The target was a YdhG-like domain-containing protein from Actinomycetota, possibly a single domain of it.

Target sequence: MAVDSAVADYIAGLPDGRREIVRAVHERIRVEVPELEVRMWTRFIGYGHYHYRYASGREGDWFPVGLTNNKQYVSLYICAADQEGYLAEANAERLGRVSVGKSCIRFRRLDDLDIDVAGELVRRAAHLVAAGRFAM

Starting nanobody, numbered sequentially along the chain: QVQLQESGGGLVQAGGSLRLSCAASGTTFSNLNMGWYRQAPGKERELVAGINTDGDTVYADSVKSRFTISRDNAKNTVYLQMNSLKPEDTAVYYCAAINLRDPGTLYWGQGTQVTVSS

In silico complex, binder last:
């Protein structure tokens, strides 16, 4: 499984506090889905890849799981859906002291995030996306 | 659709400088996360630098302190200032973008050649 060297550079370059949070979540994602190729997508750490084409003709490439640091918060992306809708939104109450919108989980401190639930969702997202159940 | 057009590549001696530009069109520029990638012959395309919509930057360790990414939202342009160039910086440099208001696509420019002679 390949890891883009720019990912290590990105994490190493983050401010103290944010670097430790991002590293911890990154390592948990790697444990849960070691089969997913890890690359930088501009400033997103992207885990895996899928191609989509909607009936409207909208088409592109994206990642089932993503992670990035923002000025105000860290964002974890779970780009999958099931019968209940966006996986992240359907599990928002289990994720801790986070803000969730669609695929995006936002938090400021590592202990704001229930990392075990996040890991579960990451694993489920990889399976759902492999079965064609992606959502952005 | 986002369109990206690079310029500013060329031949330069080691120790020299170049400034790459990437003009973006087709969407609101202030919604774009921008990046520069490079691909040397026989190697994988790699991220060189990125800049988000609020101005935070990331650099590959191999170019840190020598390269600076910046953006000018008024000109819809991202720049890569490359100083202290080395022969190993020789590559095709690609501009890349993600539209945060319509995510799910990584857009690419056509690329511009940078050649650093020893």
């Amino acid at each position: 499984m390949a890891v883009d060297s720019a990912v290590a550079d990105y994490i190493a370059g983050l401010p103290d506090g944010r670097r430790e949070i991002v590293r911890a979540v990154h390592e948990r994602i790697r444990v849960e889905v070691p089969e997913l190729e890890v690359r930088m997508w501009t400033r997103f750490i992207g885990y895996g890849h899928y191609h989509y084409r909607y009936a409207s003709g909208r088409e592109g490439d994206w990642f089932p799981v993503g992670l990035t640091n923002n000025k105000q918060y860290v964002s974890l992306y779970i780009c999958a859906a099931d019968q209940e809708g966006y996986l992240a939104e359907a599990n928002a109450e289990r994720l801790g002291r986070v803000s969730v919108g669609k695929s995006c989980i936002r938090f400021r401190r590592l202990d704001d995030l229930d990392i075990d639930v996040a890991g579960e969702l990451v694993r489920r997202a990889a399976h759902l996306v492999a079965a064609g159940r992606f959502a952005m | 659709q986002v369109q990206l057009q690079e310029s500013g590549g060329g031949l330069v001696q080691a120790g020299g400088s170049l400034r790459l530009s990437c003009a973006a069109s087709g969407t609101t520029f202030s919604n774009l996360n921008m990046g520069w990638y490079r691909q040397a012959p026989g190697k994988e395309r790699e991220l060189v630098a990125g800049i988000n919509t609020d101005g935070d930057t990331v650099y590959a360790d191999s170019v840190k302190s020598r390269f600076t990414i910046s953006r000018d939202n008024a000109k819809n342009t991202v720049y890569l200032q490359m100083n202290s160039l080395k022969p190993e910086d020789t590559a095709v440099y690609y501009c890349a973008a993600i539209n945060l208001r319509d995510p799910g696509t990584l857009y690419w420019g056509q690329g511009t050649q940078v050649t650093v002679s020893s």

All structures and binding effects described here were computed, not measured.

## Design 1: P103L

P103L was predicted to weaken affinity greatly relative to the starting nanobody, which served as the reference. The CDR3 proline had rested against target W62. With leucine there, the complex could not be modelled reliably, leaving the cause unclear, and proline stayed.

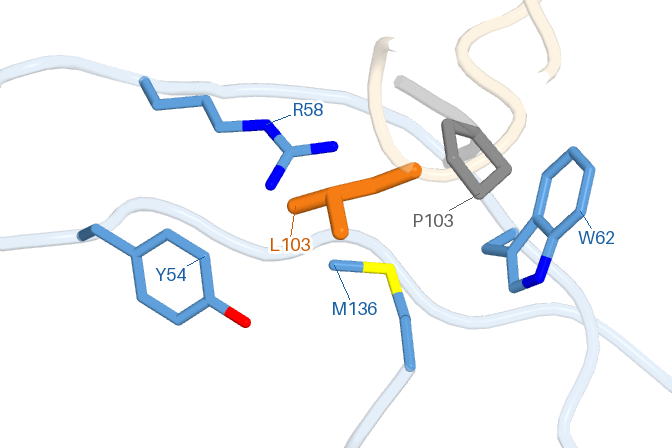
P103L overlaid on the reference pose, with the old side chain gray, the new one orange, and target Y54, R58, W62 and M136 blue. In every panel, a dashed line is a polar contact in that particular model; the text follows the consensus of the predictions, so the two can differ.

## Design 2: L106Q

For the L106Q variant, the predicted result was a gain in binding over the reference. Both leucine and glutamine at this CDR3 position lay against target W41, so the contacts did not explain the gain. This design became the reference.

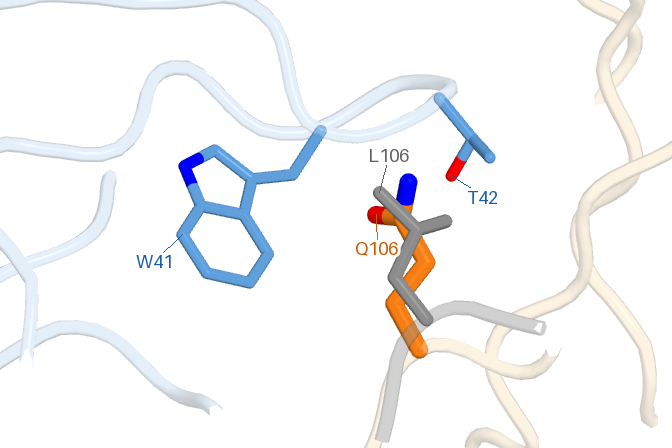
L106Q beside target W41 and T42.

## Design 3: P103L

Engineered into the new reference, P103L sharply loosened predicted binding. Proline's contact with target W62 again gave way to an uncertain binding mode, and the mutation was dropped.

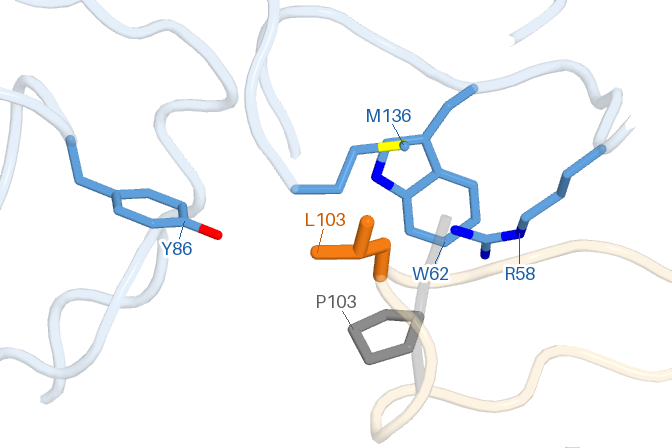
P103L overlaid on the reference pose, near target R58, W62, Y86 and M136.

## Design 4: Q106V

Q106V lowered predicted affinity by a large margin. Glutamine had lain against target W41, while the valine variant had no dependable placement. Valine is shorter than both glutamine and leucine and branches next to the backbone, so it may have reached the indole poorly. Q106 was retained.

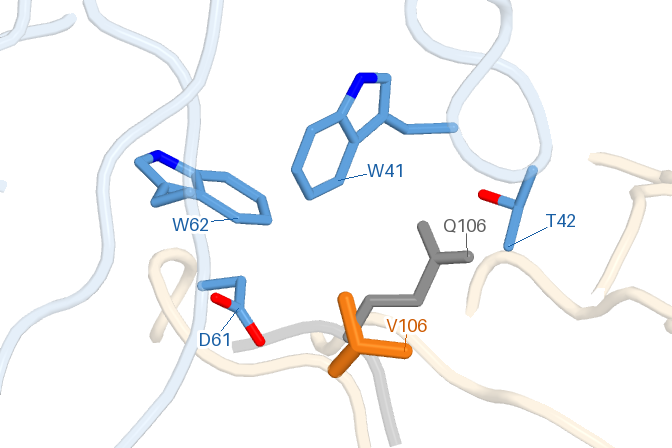
Q106V with target W41, T42, D61 and W62.

## Design 5: N52H

Modelled binding of the N52H variant fell far below that of the reference. The CDR2 asparagine had sat against target R43, and no trustworthy complex emerged with histidine. The larger, rigid ring may have crowded the arginine, and N52 stayed.

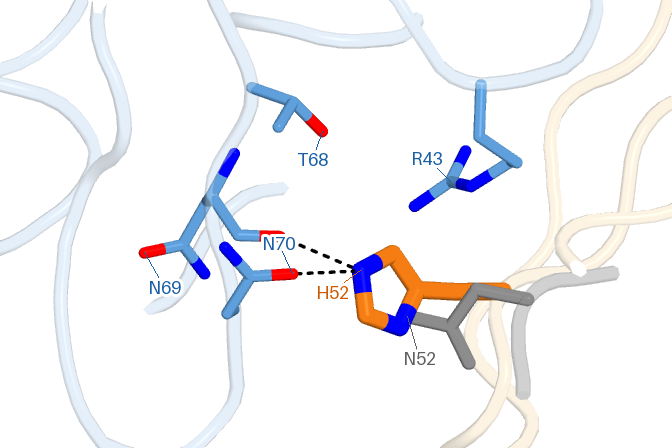
N52H with target R43, T68, N69 and N70.

## Design 6: I51Y

Introduced into CDR2, I51Y greatly loosened predicted binding and was discarded. Isoleucine had only grazed target R43, so that contact hardly explained why the variant's pose became uncertain. This position usually faces a nanobody's core, where tyrosine might have disturbed the loop's support.

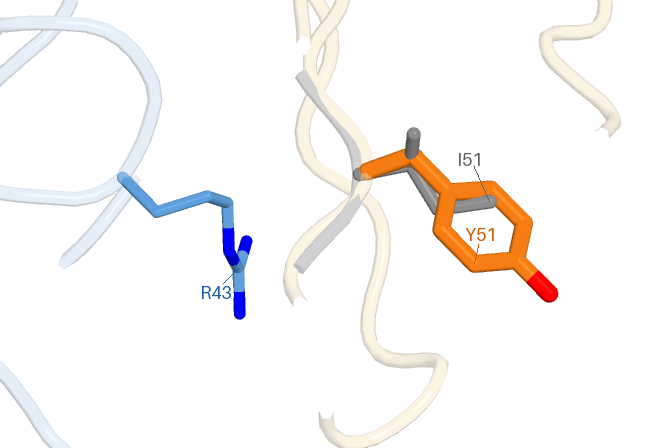
I51Y overlaid on the reference pose, beside target R43.

## Design 7: G104Y

G104Y was predicted to weaken affinity severely. The backbone of this CDR3 glycine had hydrogen-bonded to target Y52, whereas the tyrosine variant could not be positioned with confidence. Glycine permits close approach and unusual backbone angles, either of which this loop may have needed. It was kept.

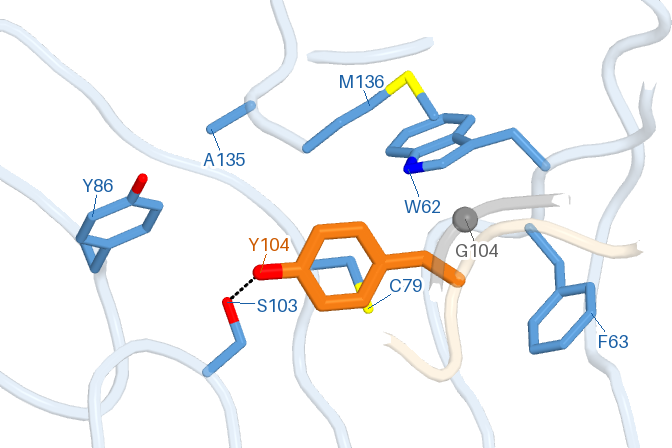
G104Y among target W62, F63, C79, Y86, S103, A135 and M136.

## Design 8: D56L

The D56L variant showed a large loss in computed binding and was set aside. The CDR2 aspartate had made only marginal contact with target R43, and leucine left the binding mode unresolved. Removing a negative charge near the arginine was a plausible cause.

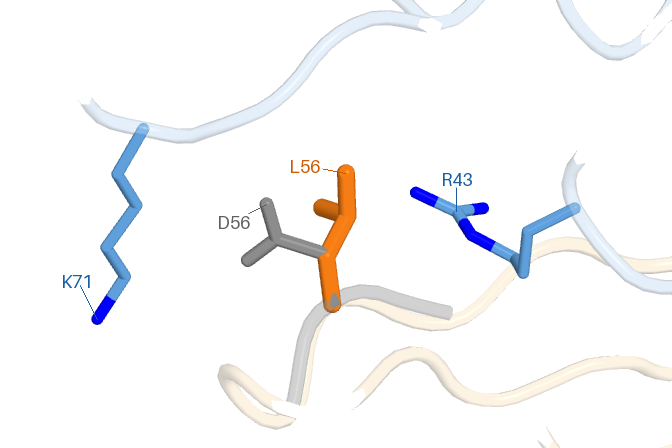
D56L overlaid on the reference pose, near target R43 and K71.

## Design 9: V58N

Built into the reference, V58N greatly tightened predicted binding. The CDR2 valine had rested against target Y10 and R43. Asparagine preserved both contacts and added a hydrogen bond to R43, suggesting that a small polar group suited this site better than a purely hydrophobic one. The reference now carried L106Q+V58N.

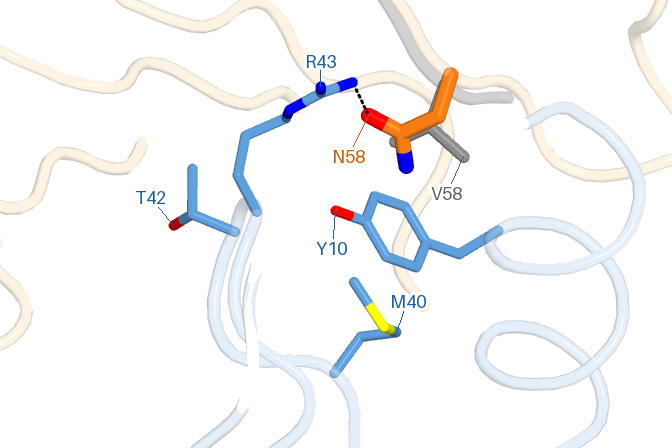
V58N with target Y10, M40, T42 and R43.

## Design 10: D56Y

D56Y reduced predicted affinity substantially. In the reference, the backbone of binder D56 hydrogen-bonded to target R43; tyrosine lost that bond and lay against target P15 instead. The new contact apparently did not compensate for losing the bond and the charge, so aspartate stayed.

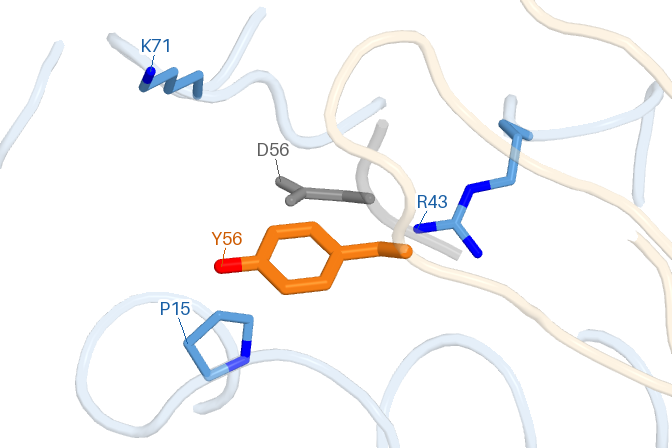
D56Y with target P15, R43 and K71.

## Design 11: N33F

For N33F, the modelled result was a heavy loss of binding relative to the reference. This CDR1 asparagine had also sat against target R43, and phenylalanine yielded no credible complex. As at binder position 52, a ring may have been too bulky beside the arginine. N33 was retained.

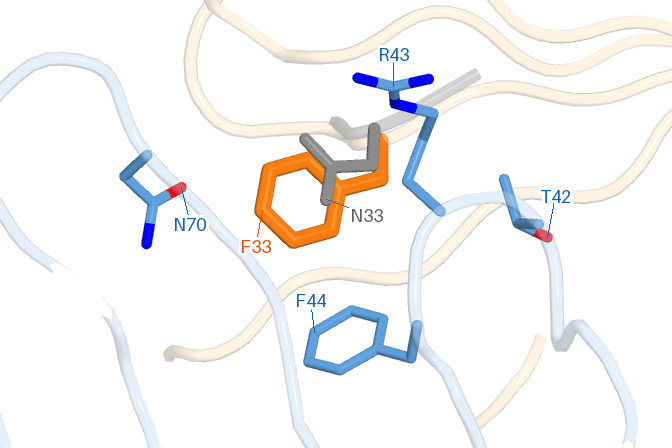
N33F with target T42, R43, F44 and N70.

## Design 12: T57S

Placed in CDR2, T57S roughly preserved predicted binding. Threonine's backbone had hydrogen-bonded to target R43, which serine only brushed. Neither that bond nor threonine's methyl group appeared essential, but without a gain the mutation was not carried forward.

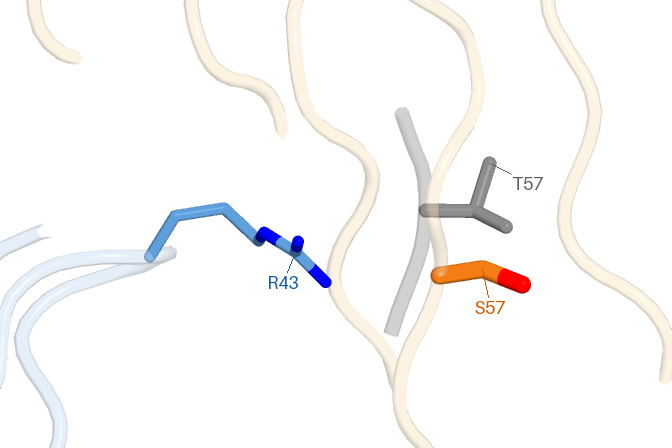
T57S beside target R43.

## Design 13: D54I

D54I was predicted to weaken affinity greatly. The CDR2 aspartate had lain against target K71 and hydrogen-bonded to its backbone, while the isoleucine variant had no reliable pose. Isoleucine's side chain can neither form that bond nor complement lysine's charge, which probably contributed. D54 stayed.

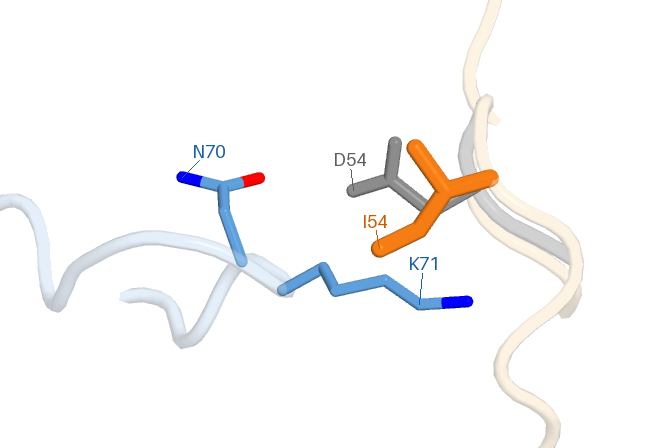
D54I overlaid on the reference pose, near target N70 and K71.

## Design 14: P103L

With L106Q+V58N in place, the P103L variant showed a gain in predicted binding and became the reference. Leucine kept proline's contact with target W62, reached target Y77, and formed a hydrogen bond from its backbone to target R58. Elsewhere, binder D56 gained a salt bridge with target R43, and binder T57 lost its backbone hydrogen bond to that residue.

This variant differed from design 3 only by V58N. A better anchored CDR2 may have allowed leucine's extra aromatic contact to pay off, although the contacts did not establish that link.

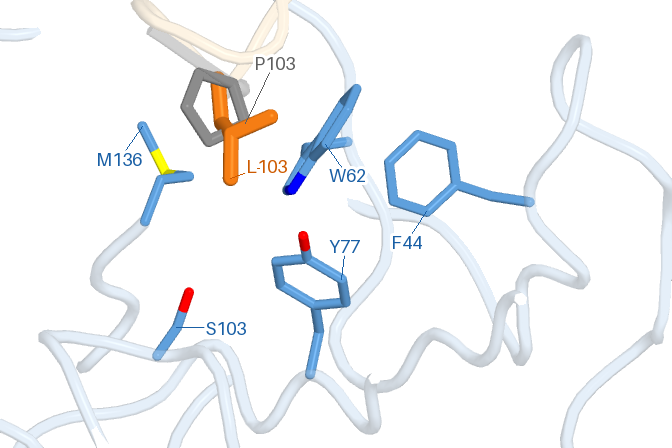
P103L with target F44, W62, Y77, S103 and M136.

## Design 15: D56Y

Engineered into this reference, D56Y again loosened predicted binding sharply and was dropped. Aspartate now engaged target R43 through both a backbone hydrogen bond and a salt bridge, and the tyrosine variant could not be placed reliably. Together with D56L, this suggested a preference for a small acidic residue.

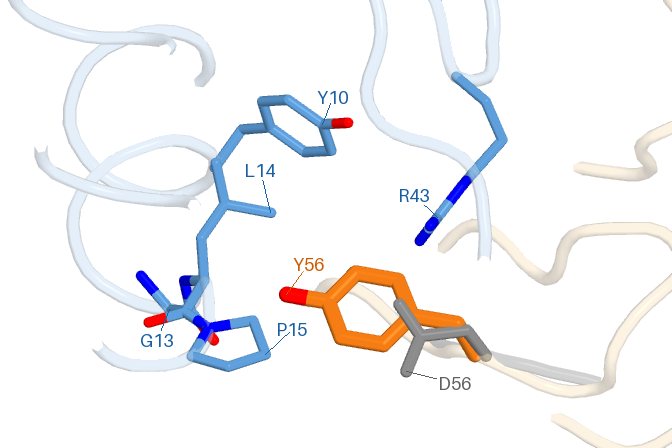
D56Y overlaid on the reference pose, near target Y10, G13, L14, P15 and R43.

## Design 16: T105L

T105L left predicted affinity about as it was and was not adopted. The CDR3 threonine had hydrogen-bonded to target Y52, whereas leucine only skimmed target Y52, R58, E59, G60 and W62. The salt bridge between binder D56 and target R43 also disappeared. Either the light contacts offset these losses or neither interaction contributed much alone.

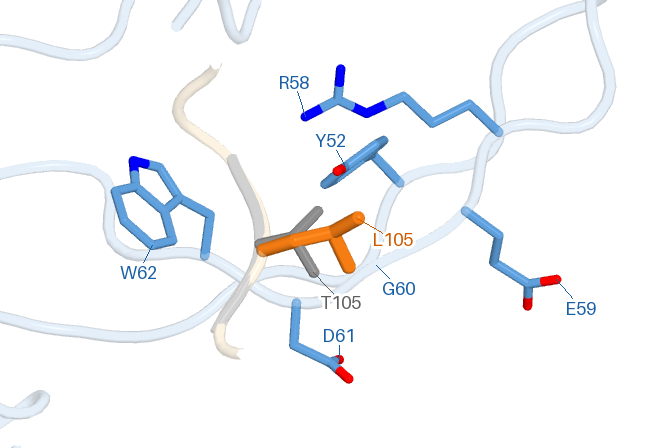
T105L with target Y52, R58, E59, G60, D61 and W62.

## What the predictions favored

The best design was design 14, carrying V58N+P103L+L106Q. Its predicted binding was far better than that of the starting nanobody, and its interface was modelled with confidence.

Final sequence: QVQLQESGGGLVQAGGSLRLSCAASGTTFSNLNMGWYRQAPGKERELVAGINTDGDTNYADSVKSRFTISRDNAKNTVYLQMNSLKPEDTAVYYCAAINLRDLGTQYWGQGTQVTVSS

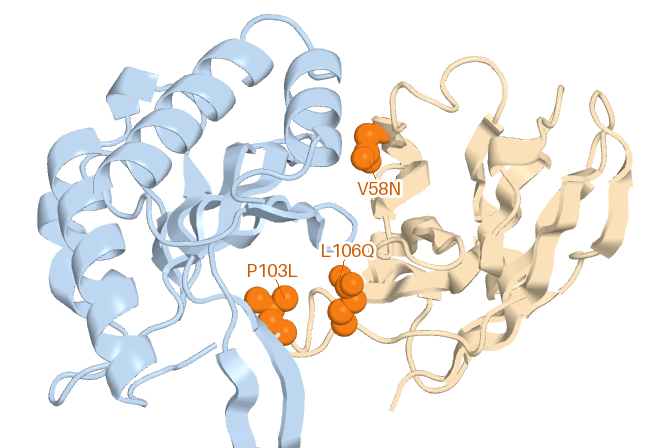
The final complex, with the target pale blue, the binder pale orange, and side chains that differ from the start as orange spheres.

The predictions favored compact polar side chains around target R43. Binder N33 and N52 lay against it, N58 hydrogen-bonded to it while touching target Y10, and D56 supplied an opposite charge. Nearby, binder D54 held the backbone of target K71.

The target's aromatic residues were met mainly by aliphatic side chains from CDR3: I98 against W41, F44 and W62, L100 against F44, and L103 against W62 and Y77. Leucine at 103 was favored only once N58 was present. Binder Q106 lay against target W41 and, in the final model, also hydrogen-bonded to the side chain and backbone of target T42. Binder G104 and T105 bonded to target Y52, and binder D102 formed a salt bridge with target R58.

In the framework, binder Y37 and L47 engaged target M40 and T42. Binder D61 made a backbone hydrogen bond to target D9 despite their like charges. None of these framework positions was varied, nor were binder positions 98, 100 and 102.

Binder positions 57 and 105 each tolerated the substitution tried. The predictions disfavored aromatic rings at binder positions 33, 51, 52, 56 and 104, valine at 106, and hydrophobic replacements for the aspartates at 54 and 56.